An arginine on a loop of haloacid dehalogenase from Actinomycetota sits at the heart of the site studied here, offering a nanobody both hydrogen bonds and a long side chain to lean against.

Target: MEDLALVATDFDGTLLGRNREVSKRTQAVLARLKEFGLDFVVVTGRPPRYCNSIPMQTGIPTSLICANGAMAYEPLTGTSTQFATLDLSDAQNLLTEIRQAHPNAGFCVEMGDDFVAERRWLELASRPLESDISDVIPLLNESVHKLLVNIPDLSADETLDVIEPVLNGRANIMHAGLNFVELMPPGVDKAFGLKKLCDEREIGPEQVMAFGDMPNDDAMLEAVGWGVAVANAHPQTLETADEITASNLDDGVAKVLEQILGG

Starting nanobody: QVQLQESGGGLVQAGGSLRLSCAASRSIDDVDSMNWYRQPPGMQRELVATIDETSIISYADSVKGRFTISRDRARNTVYLQMNSLKPEDTGVYYCNAVYSYGGYYLGRRYWGQGTQVTVSS

Predicted starting complex, target first:
């Protein structure tokens, strides 16, 4: 506690509470962090294009780590920085190999601050967006930083289990509790992205407290001096964390921060 | 593809007013957020105002009380009413929209070309 310098938190399912809002209670304790000399950062799976609402909710207009650690975004300037991409050939080969092993798999890809989604992926993910694209593989470009894969009738955990053996070091696999997995560049996760920011600010991992709810938070929770899971977290994330707090719907993040700051 | 076109910029004396428009080629009912940014001469682009799909609005501190963001869904247009203009409001004003194409995470960001605002002292 004495050396705490930075609070990092996932947003969806962690900091967001009832009605998809950051509660007034949470906003109040976040506003006090500066008085105690504490930095604050959101570390999210969201792409940059979905990050402008975050400072509206938190009241803290700072840069964020987004895209599961592959990018940073500055809402106040509308600019993003790419930290990592998948090797294009590896990405193309991975998707080809996955389709050979699982012919009914659907793919969506994130490239820069944009995406391309197969009709099959959208249908399996229950997204109402229409697409005429049956194959994203020839559409990949050098800015690719996330591959999204779903397989019919499998959960995210089950999909991870069947895809992981195919990876052979070419991607890092995770999920956020939706019915698809996310393949990131090798070594890239929320811990990687957070480390980029912490190194820039000369903050060691032992000086960081982090909050999360899903497997894509696990690396971050393990890497920091203080990993905290909300009670609604995935069982793996609950096991990984150093501490469990109340659910996101019961202001779990705020409760911990109030104890640290006194009141 | 969505196209955003800003208009309404120009030269104005300090204390004056301008109304910027951002006309969208696609219904703004599909928008998760509309944002106004500005880029002062020789400086970094900065966020000025945001309106989201539920009509929650946020302003930069430097313009709060002087600028008003609003929208006309029938005309697919977002406005920035700028009153009590100051020389430091000078810059290129850009509108920005995120269109939703199937819910959370499946939107696309579009930028306009910008419109120049010059406030003379």
């Amino acid at each position: 506690m004495e050396d705490l310098a930075l609070v990092a938190t996932d947003f969806d399912g962690t900091l967001l509470g009832r009605n998809r809002e950051v509660s007034k209670r949470t906003q109040a304790v976040l506003a006090r962090l500066k008085e105690f000399g504490l930095d604050f950062v959101v570390v999210t799976g969201r792409p940059p294009r979905y990050c402008n609402s975050i400072p509206m909710q938190t009241g803290i207009p700072t840069s964020l780590i987004c895209a599961n650690g592959a990018m940073a975004y500055e809402p106040l300037t509308g600019t993003s920085t790419q930290f990592a991409t998948l090797d294009l050939s590896d990405a193309q080969n991975l998707l080809t190999e996955i389709r050979q092993a699982h012919p009914n798999a659907g793919f969506c890809v994130e490239m820069g601050d944009d995406f391309v989604a197969e009709r099959r992926w959208l249908e399996l993910a229950s997204r109402p967006l229409e697409s005429d694209i049956s194959d994203v593989i020839p559409l990949l470009n050098e800015s690719v930083h996330k591959l999204l894969v779903n397989i019919p009738d499998l959960s995210a955990d089950e999909t991870l289990d069947v895809i992981e053996p195919v990876l052979n070091g070419r991607a890092n696999i995770m999920h956020a509790g939706l019915n698809f997995v996310e393949l990131m560049p090798p070594g890239v996760d929320k811990a990687f992205g957070l480390k980029k920011l912490c190194d820039e600010r000369e903050i060691g991992p032992e000086q960081v407290m982090a909050f999360g709810d899903m497997p894509n938070d696990d690396a971050m929770l393990e890497a920091v001096g203080w990993g905290v899971a909300v009670a609604n977290a995935h069982p793996q994330t609950l096991e990984t964390a150093d501490e469990i707090t109340a659910s996101n719907l019961d202001d779990g993040v705020a409760k911990v921060l109030e104890q640290i700051l006194g009141g | 593809q969505v196209q955003l076109q800003e208009s309404g910029g120009g030269l104005v004396q300090a204390g004056g007013s301008l109304r910027l428009s951002c006309a969208a080629s696609r219904s703004i009912d599909d928008v998760d957020s509309m944002n106004w940014y500005r880029q002062p001469p020789g400086m970094q682009r900065e966020l000025v105002a945001t309106i989201d799909e539920t009509s929650i609005i946020s302003y930069a501190d430097s313009v709060k009380g002087r600028f008003t963001i609003s929208r006309d869904r029938a005309r697919n247009t977002v406005y920035l009413q700028m009153n009590s203009l100051k020389p430091e409001d000078t810059g290129v004003y850009y509108c920005n929209a995120v269109y939703s194409y199937g819910g959370y995470y499946l939107g696309r960001r579009y930028w306009g070309q910008g419109t120049q605002v010059t406030v003379s002292s």

Every structure here comes from a model, and every effect on binding is predicted from those structures rather than measured. Each mutant is built on and compared with the reference, the best design so far, initially the starting nanobody. Mutations are always in the binder.

## Mutant 1

In CDR3, Leu106 rests against the target's Phe115, Trp121 and Arg127. Arg109 lies along target Arg49, hydrogen-bonds to Tyr73 and the Pro48 backbone, and forms a salt bridge with Asp113. What do L106V and R109Q do?

Result: Computed binding goes down sharply. Val106 no longer reaches Arg127, and Gln109 only grazes Arg49. Losing the arginine's polar network is a plausible cause, though the mutations are not tested separately.

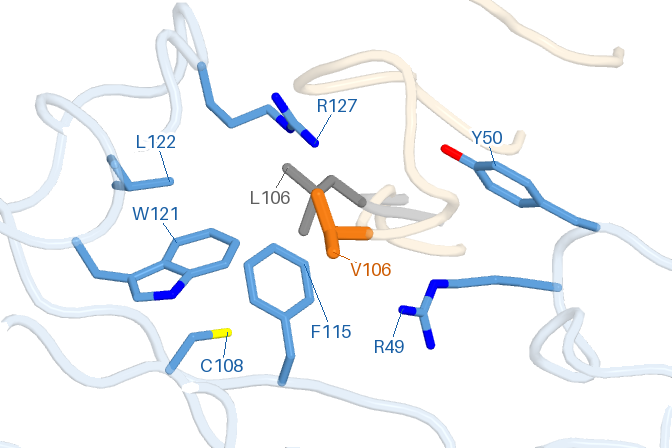
L106V beside target Phe115, Trp121 and Arg127, with the old side chain gray, the new one orange and the target's residues blue. Each close-up shows one of several predicted models, with close polar atoms joined by dashes; the description keeps to bonds found in a majority of the models.

## Mutant 2

Earlier in CDR3, Ser100 brushes target Tyr50 and Tyr101 sits against target Leu129. How does the design fare with S100R and Y101R?

Result: Computed binding goes down. Arg100 lands near the target's Arg20, while Arg101 gives up Leu129 for a faint contact with Arg127. Repulsion between like charges and lost hydrophobic packing may both contribute.

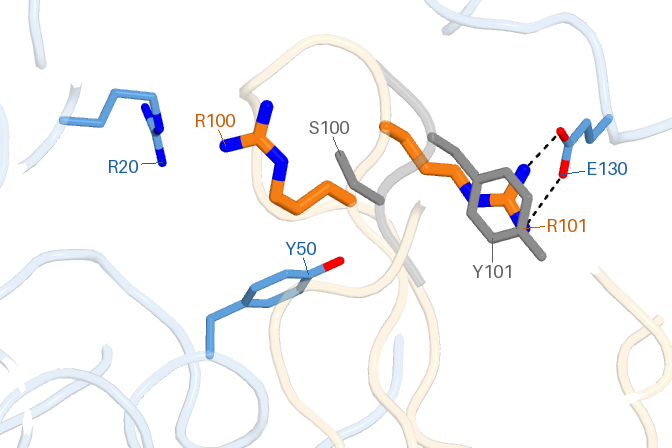
S100R and Y101R near target Arg20, Tyr50 and Glu130, with the old binder overlaid on the new pose.

## Mutant 3

Ile57 in CDR2 just reaches target Met56, and the backbone of Gly107 in CDR3 hydrogen-bonds to target Arg49. What follows from I57M and G107D?

Result: There is a large drop in computed binding. Met57 remains peripheral, while Asp107 keeps the backbone bond and presses against Arg49 and Tyr50. A side chain may crowd this spot, even one whose charge complements arginine.

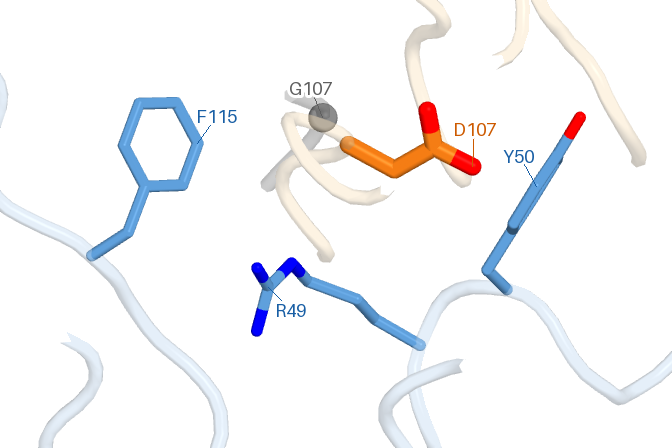
G107D with target Arg49, Tyr50 and Phe115.

## Mutant 4

Asn35 in CDR1 hydrogen-bonds to target Asn52. Tyr105 in CDR3 lies against target Arg46 and Pro47, hydrogen-bonding to Asp12 and, through its backbone, to Arg49. What is the effect of N35T and Y105D?

Result: Computed binding holds about steady. Thr35 preserves the bond to Asn52. Asp105 trades the tyrosine's contacts for a salt bridge with target Arg127, which also bonds to the binder's Gly102 backbone. The gains may offset the losses, and the reference stays.

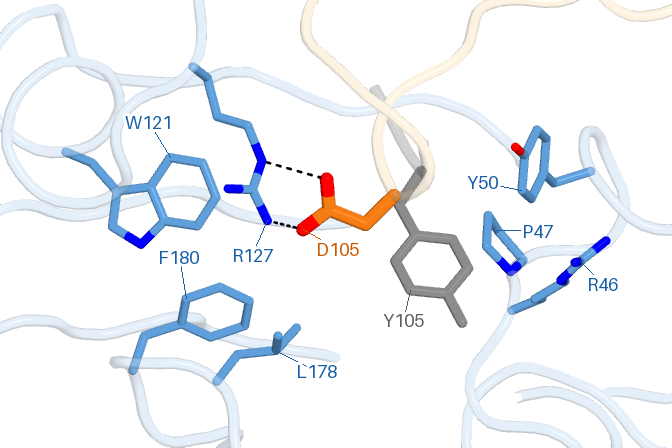
Y105D among target Arg46, Pro47 and Arg127.

## Mutant 5

Arg108 in CDR3 lies across target Asp114 and Phe115, pairing with the aspartate's charge and hydrogen-bonding to the phenylalanine's backbone. What happens when R108W joins N35R, which replaces the asparagine bonded to target Asn52?

Result: Computed binding falls steeply, and the nanobody cannot be placed reliably. Tryptophan cannot form the salt bridge, and arginine may be too long for position 35, but no dependable structure distinguishes these explanations.

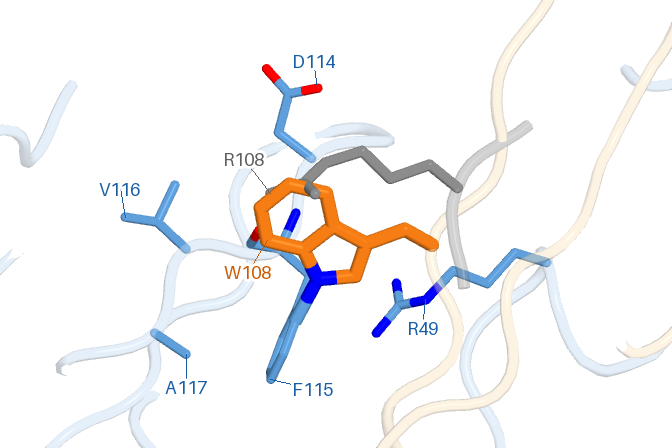
R108W with target Arg49, Asp114 and Phe115.

## Mutant 6

Ser100 has only a glancing contact with target Tyr50, while Gly107 holds target Arg49 through its backbone. Where do S100G and G107I take the design?

Result: Computed binding goes far down, leaving the docked arrangement uncertain. A branched side chain may not fit at 107, and glycine at 100 could also loosen CDR3.

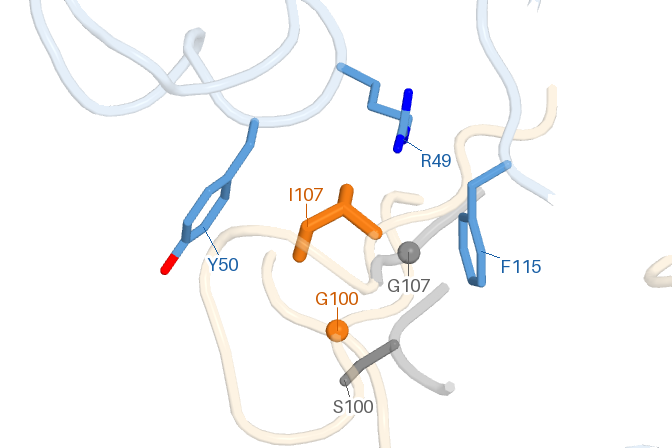
G107I and S100G near target Arg49, Tyr50 and Phe115.

## Mutant 7

Thr54 in CDR2 has no consistent partner on the target, and Ser100 skims target Tyr50. What comes of T54R and S100R?

Result: Computed binding goes up. Arg54 forms a salt bridge with target Glu21 and hydrogen-bonds to the Asn19 backbone. Arg100 still hardly meets Tyr50, so the longer reach and positive charge at 54 are the likelier explanation. Both mutations carry forward into the new reference.

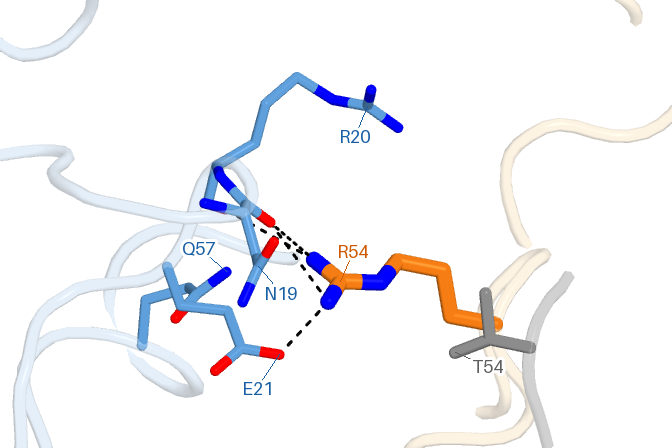
T54R beside target Asn19, Arg20 and Glu21.

## Mutant 8

In this reference, Leu106 touches target Phe115 and bonds through its backbone to Tyr50. Arg109 retains its network with target Pro48, Arg49, Tyr73 and Asp113. How do L106F and R109K compare?

Result: Computed binding drops a long way. Phe106 contacts Phe115 and Trp121 but loses the Tyr50 bond. Lys109 keeps the salt bridge without the bonds to Pro48 and Tyr73, and the binder's framework Arg45 lets go of the target backbone. Charge alone may be unable to replace arginine's hydrogen bonding, although the bulkier Phe106 could also be responsible.

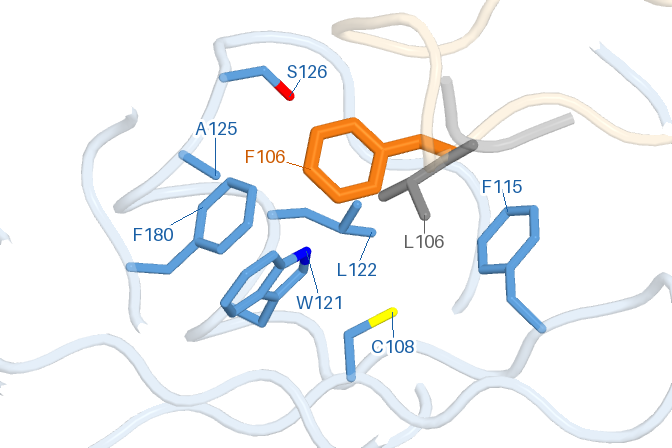
L106F among target Phe115, Trp121 and Phe180.

## Mutant 9

Ser58 in CDR2 sits against target Met56, and Arg100 lies at the edge of target Tyr50. What do S58A and R100F bring?

Result: The pair sends computed binding sharply down. Ala58 still meets Met56, and Phe100 adds packing against target Tyr50 and Arg127, so the contacts do not explain the loss.

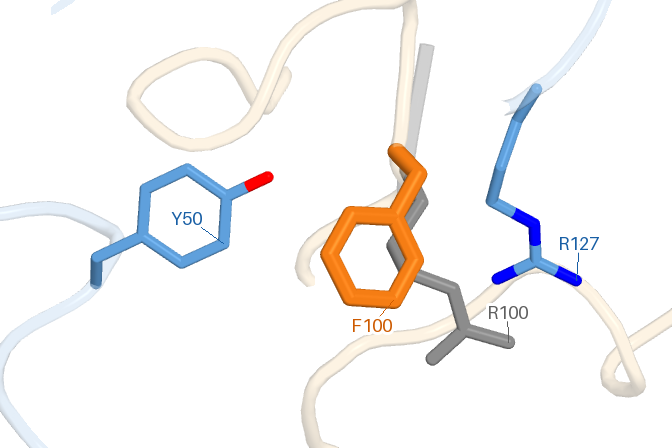
R100F with target Tyr50 and Arg127.

## Mutant 10

Leu106 engages target Tyr50 and Phe115, while Arg108 binds target Asp114 and Phe115. How does the design respond to L106I and R108D?

Result: Computed binding plunges, and no trustworthy arrangement of the complex emerges. The charge reversal is the natural suspect, since it would turn attraction to Asp114 into repulsion.

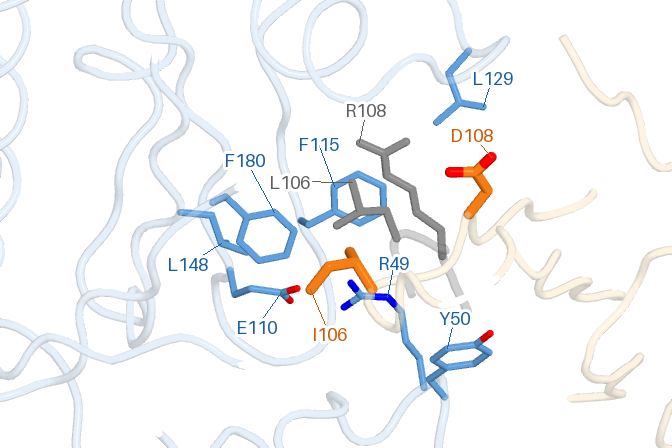
L106I and R108D with target Arg49, Tyr50 and Phe115.

## Mutant 11

Ser58 contacts target Met56, and Tyr104 in CDR3 now lies against target Leu178 and Phe180. What happens with S58M and Y104N?

Result: Computed binding is essentially unchanged. Met58 stays on Met56, and Asn104 keeps Phe180 but not Leu178. The aromatic ring at 104 appears dispensable, and neither mutation is retained.

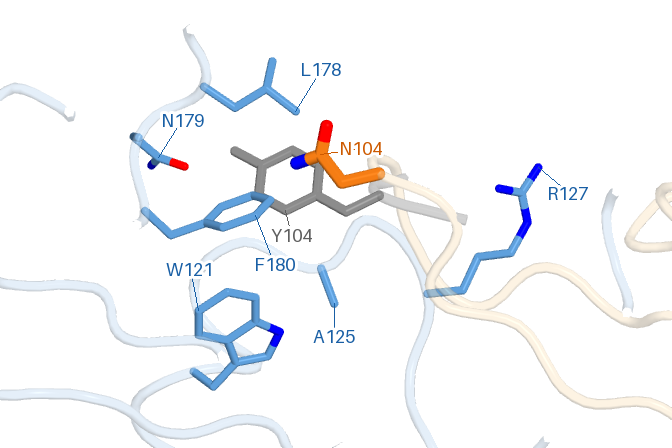
Y104N near target Leu178, Asn179 and Phe180.

## Mutant 12

Gly102 in CDR3 lightly touches target Tyr50 and Arg127, and Gly107 makes its backbone bond to target Arg49. What is the outcome of G102Q and G107Q?

Result: Computed binding goes down heavily. Gln102 reaches target Pro128, and Gln107 keeps its backbone bond while pressing on Arg49 and Tyr50. Meanwhile the binder's Val98 loses Tyr50, and Tyr104 leaves Leu178 and Phe180. Added bulk, perhaps at 107 again, seems to displace existing packing.

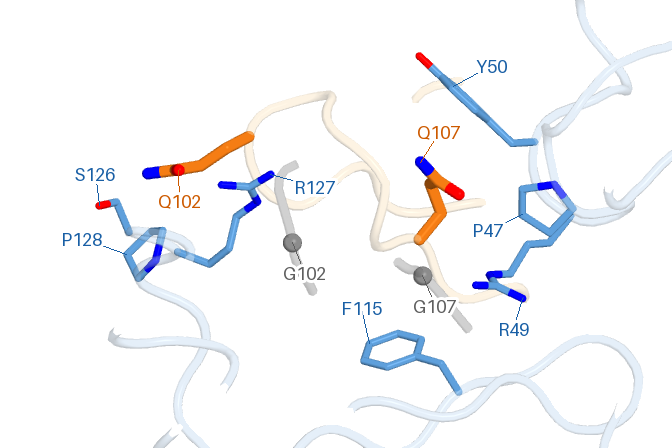
G102Q and G107Q with target Arg49, Tyr50, Arg127 and Pro128.

## Mutant 13

Tyr104 covers target Leu178 and Phe180, while Arg109 links target Pro48, Arg49, Tyr73 and Asp113. What do Y104P and R109Q do together?

Result: Computed binding stays about level, so the reference stands. The nanobody shifts: Pro104 touches Leu178 and makes a backbone bond to target Arg127, while Gln109 rests on Arg49 and bonds to the Asp113 backbone. New hydrogen bonds to target Ser53 and Thr77 may help compensate for the missing arginine.

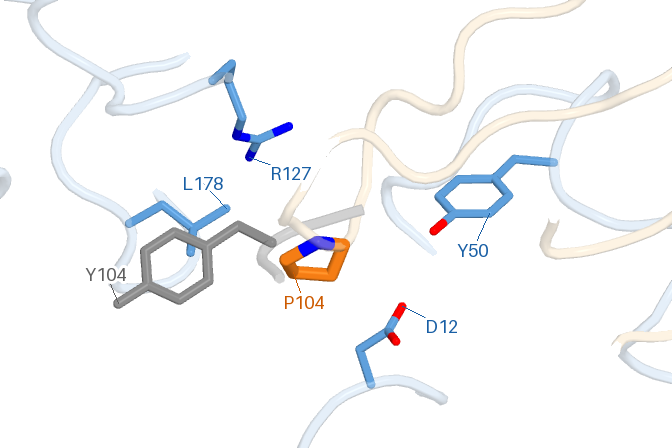
Y104P near target Arg127 and Leu178, with the old binder overlaid on the new pose.

## Mutant 14

Val98 in CDR3 nestles against target Arg49 and Tyr50, and Ser58 against target Met56. How do S58F and V98F fare?

Result: There is little change in computed binding. Phe98 keeps the valine's partners, suggesting room for a ring, and Phe58 moves to target Leu76. The binder's Tyr105 loses its bond to Asp12 at no evident net cost. Neither mutation is kept.

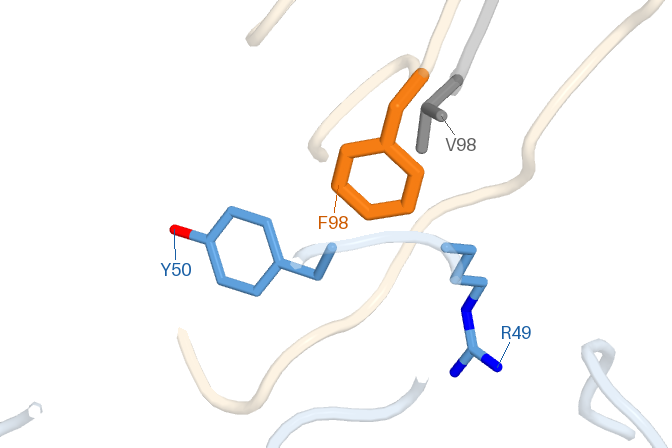
V98F beside target Arg49 and Tyr50.

## Mutant 15

Tyr105 lies against target Arg46, Pro47 and Tyr50, with side-chain hydrogen bonds to Asp12 and Arg46 and a backbone bond to Arg49. Leu106 contacts target Tyr50 and Phe115. What follows from Y105F and L106I?

Result: Computed binding rises, and this mutant becomes the reference. Phe105 keeps the packing and backbone bond and now rests against Asp12, while Ile106 preserves the leucine's contacts. The hydroxyl's bonds may not have repaid the cost of removing it from water, or isoleucine may shape the loop better. The gain also points to R108D as the main problem in mutant 10.

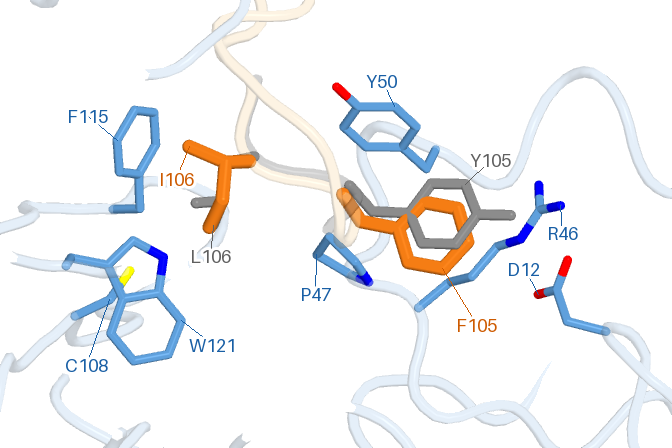
Y105F and L106I among target Asp12, Arg46, Pro47, Tyr50 and Phe115.

## Mutant 16

Ser58 still touches target Met56, and Arg109 still ties together target Pro48, Arg49, Tyr73 and Asp113. What is the effect of S58Y and R109Q?

Result: Computed binding goes down by a wide margin. Tyr58 spans target Met56 and Leu76. Gln109 hydrogen-bonds to Asp113 but lacks the salt bridge and the bonds to Pro48 and Tyr73. The binder's framework Tyr37 and Gln44 also lose contact with target Thr77, so the cost may be spread across both regions.

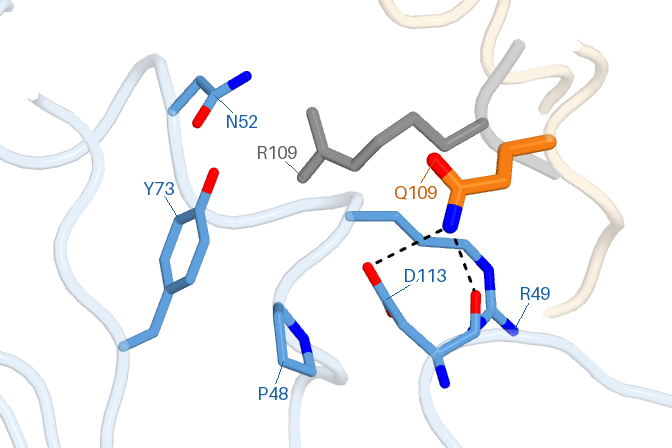
R109Q with target Pro48, Arg49, Tyr73 and Asp113.

## The design and its target

The best design overall is mutant 15, which carries T54R, S100R, Y105F and L106I. Its computed binding is higher than the starting nanobody's, and its interface is modelled with confidence.

Final nanobody: QVQLQESGGGLVQAGGSLRLSCAASRSIDDVDSMNWYRQPPGMQRELVATIDERSIISYADSVKGRFTISRDRARNTVYLQMNSLKPEDTGVYYCNAVYRYGGYFIGRRYWGQGTQVTVSS

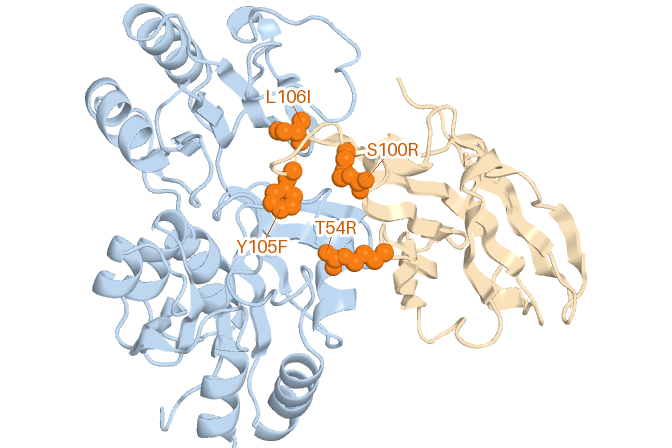
The final complex, with the target pale blue, the binder pale orange and the side chains that differ from the start as orange spheres.

The predictions favor a CDR3 fitted closely around the target's Arg49 and Tyr50. That means glycine at 107, arginine at 108 to pair with target Asp114, and arginine at 109 to combine the Asp113 salt bridge with hydrogen bonds. Phenylalanine at 105 and isoleucine at 106 are favored together for nonpolar packing. Because mutations come in pairs, each single-position preference is an inference.

Outside CDR3, the binder's framework Tyr37, Gln44, Arg45 and Leu47 hold the target's stretch from Pro75 to Gly78, though they are never mutated. Arginines at 54 and 100 are favored as a pair, with Arg54 reaching the target's Asn19 backbone, although its Glu21 salt bridge is absent from the final model. Position 104 appears to accept varied side chains, and 98 a larger hydrophobic one.

For predicted binding, avoid adding a side chain at 107 or removing the positive charge at 108. Replacing Arg109, even with lysine, accompanies a large loss except where the nanobody shifts and finds other contacts. Extra contacts from a bigger side chain are not in themselves a reason to expect tighter binding.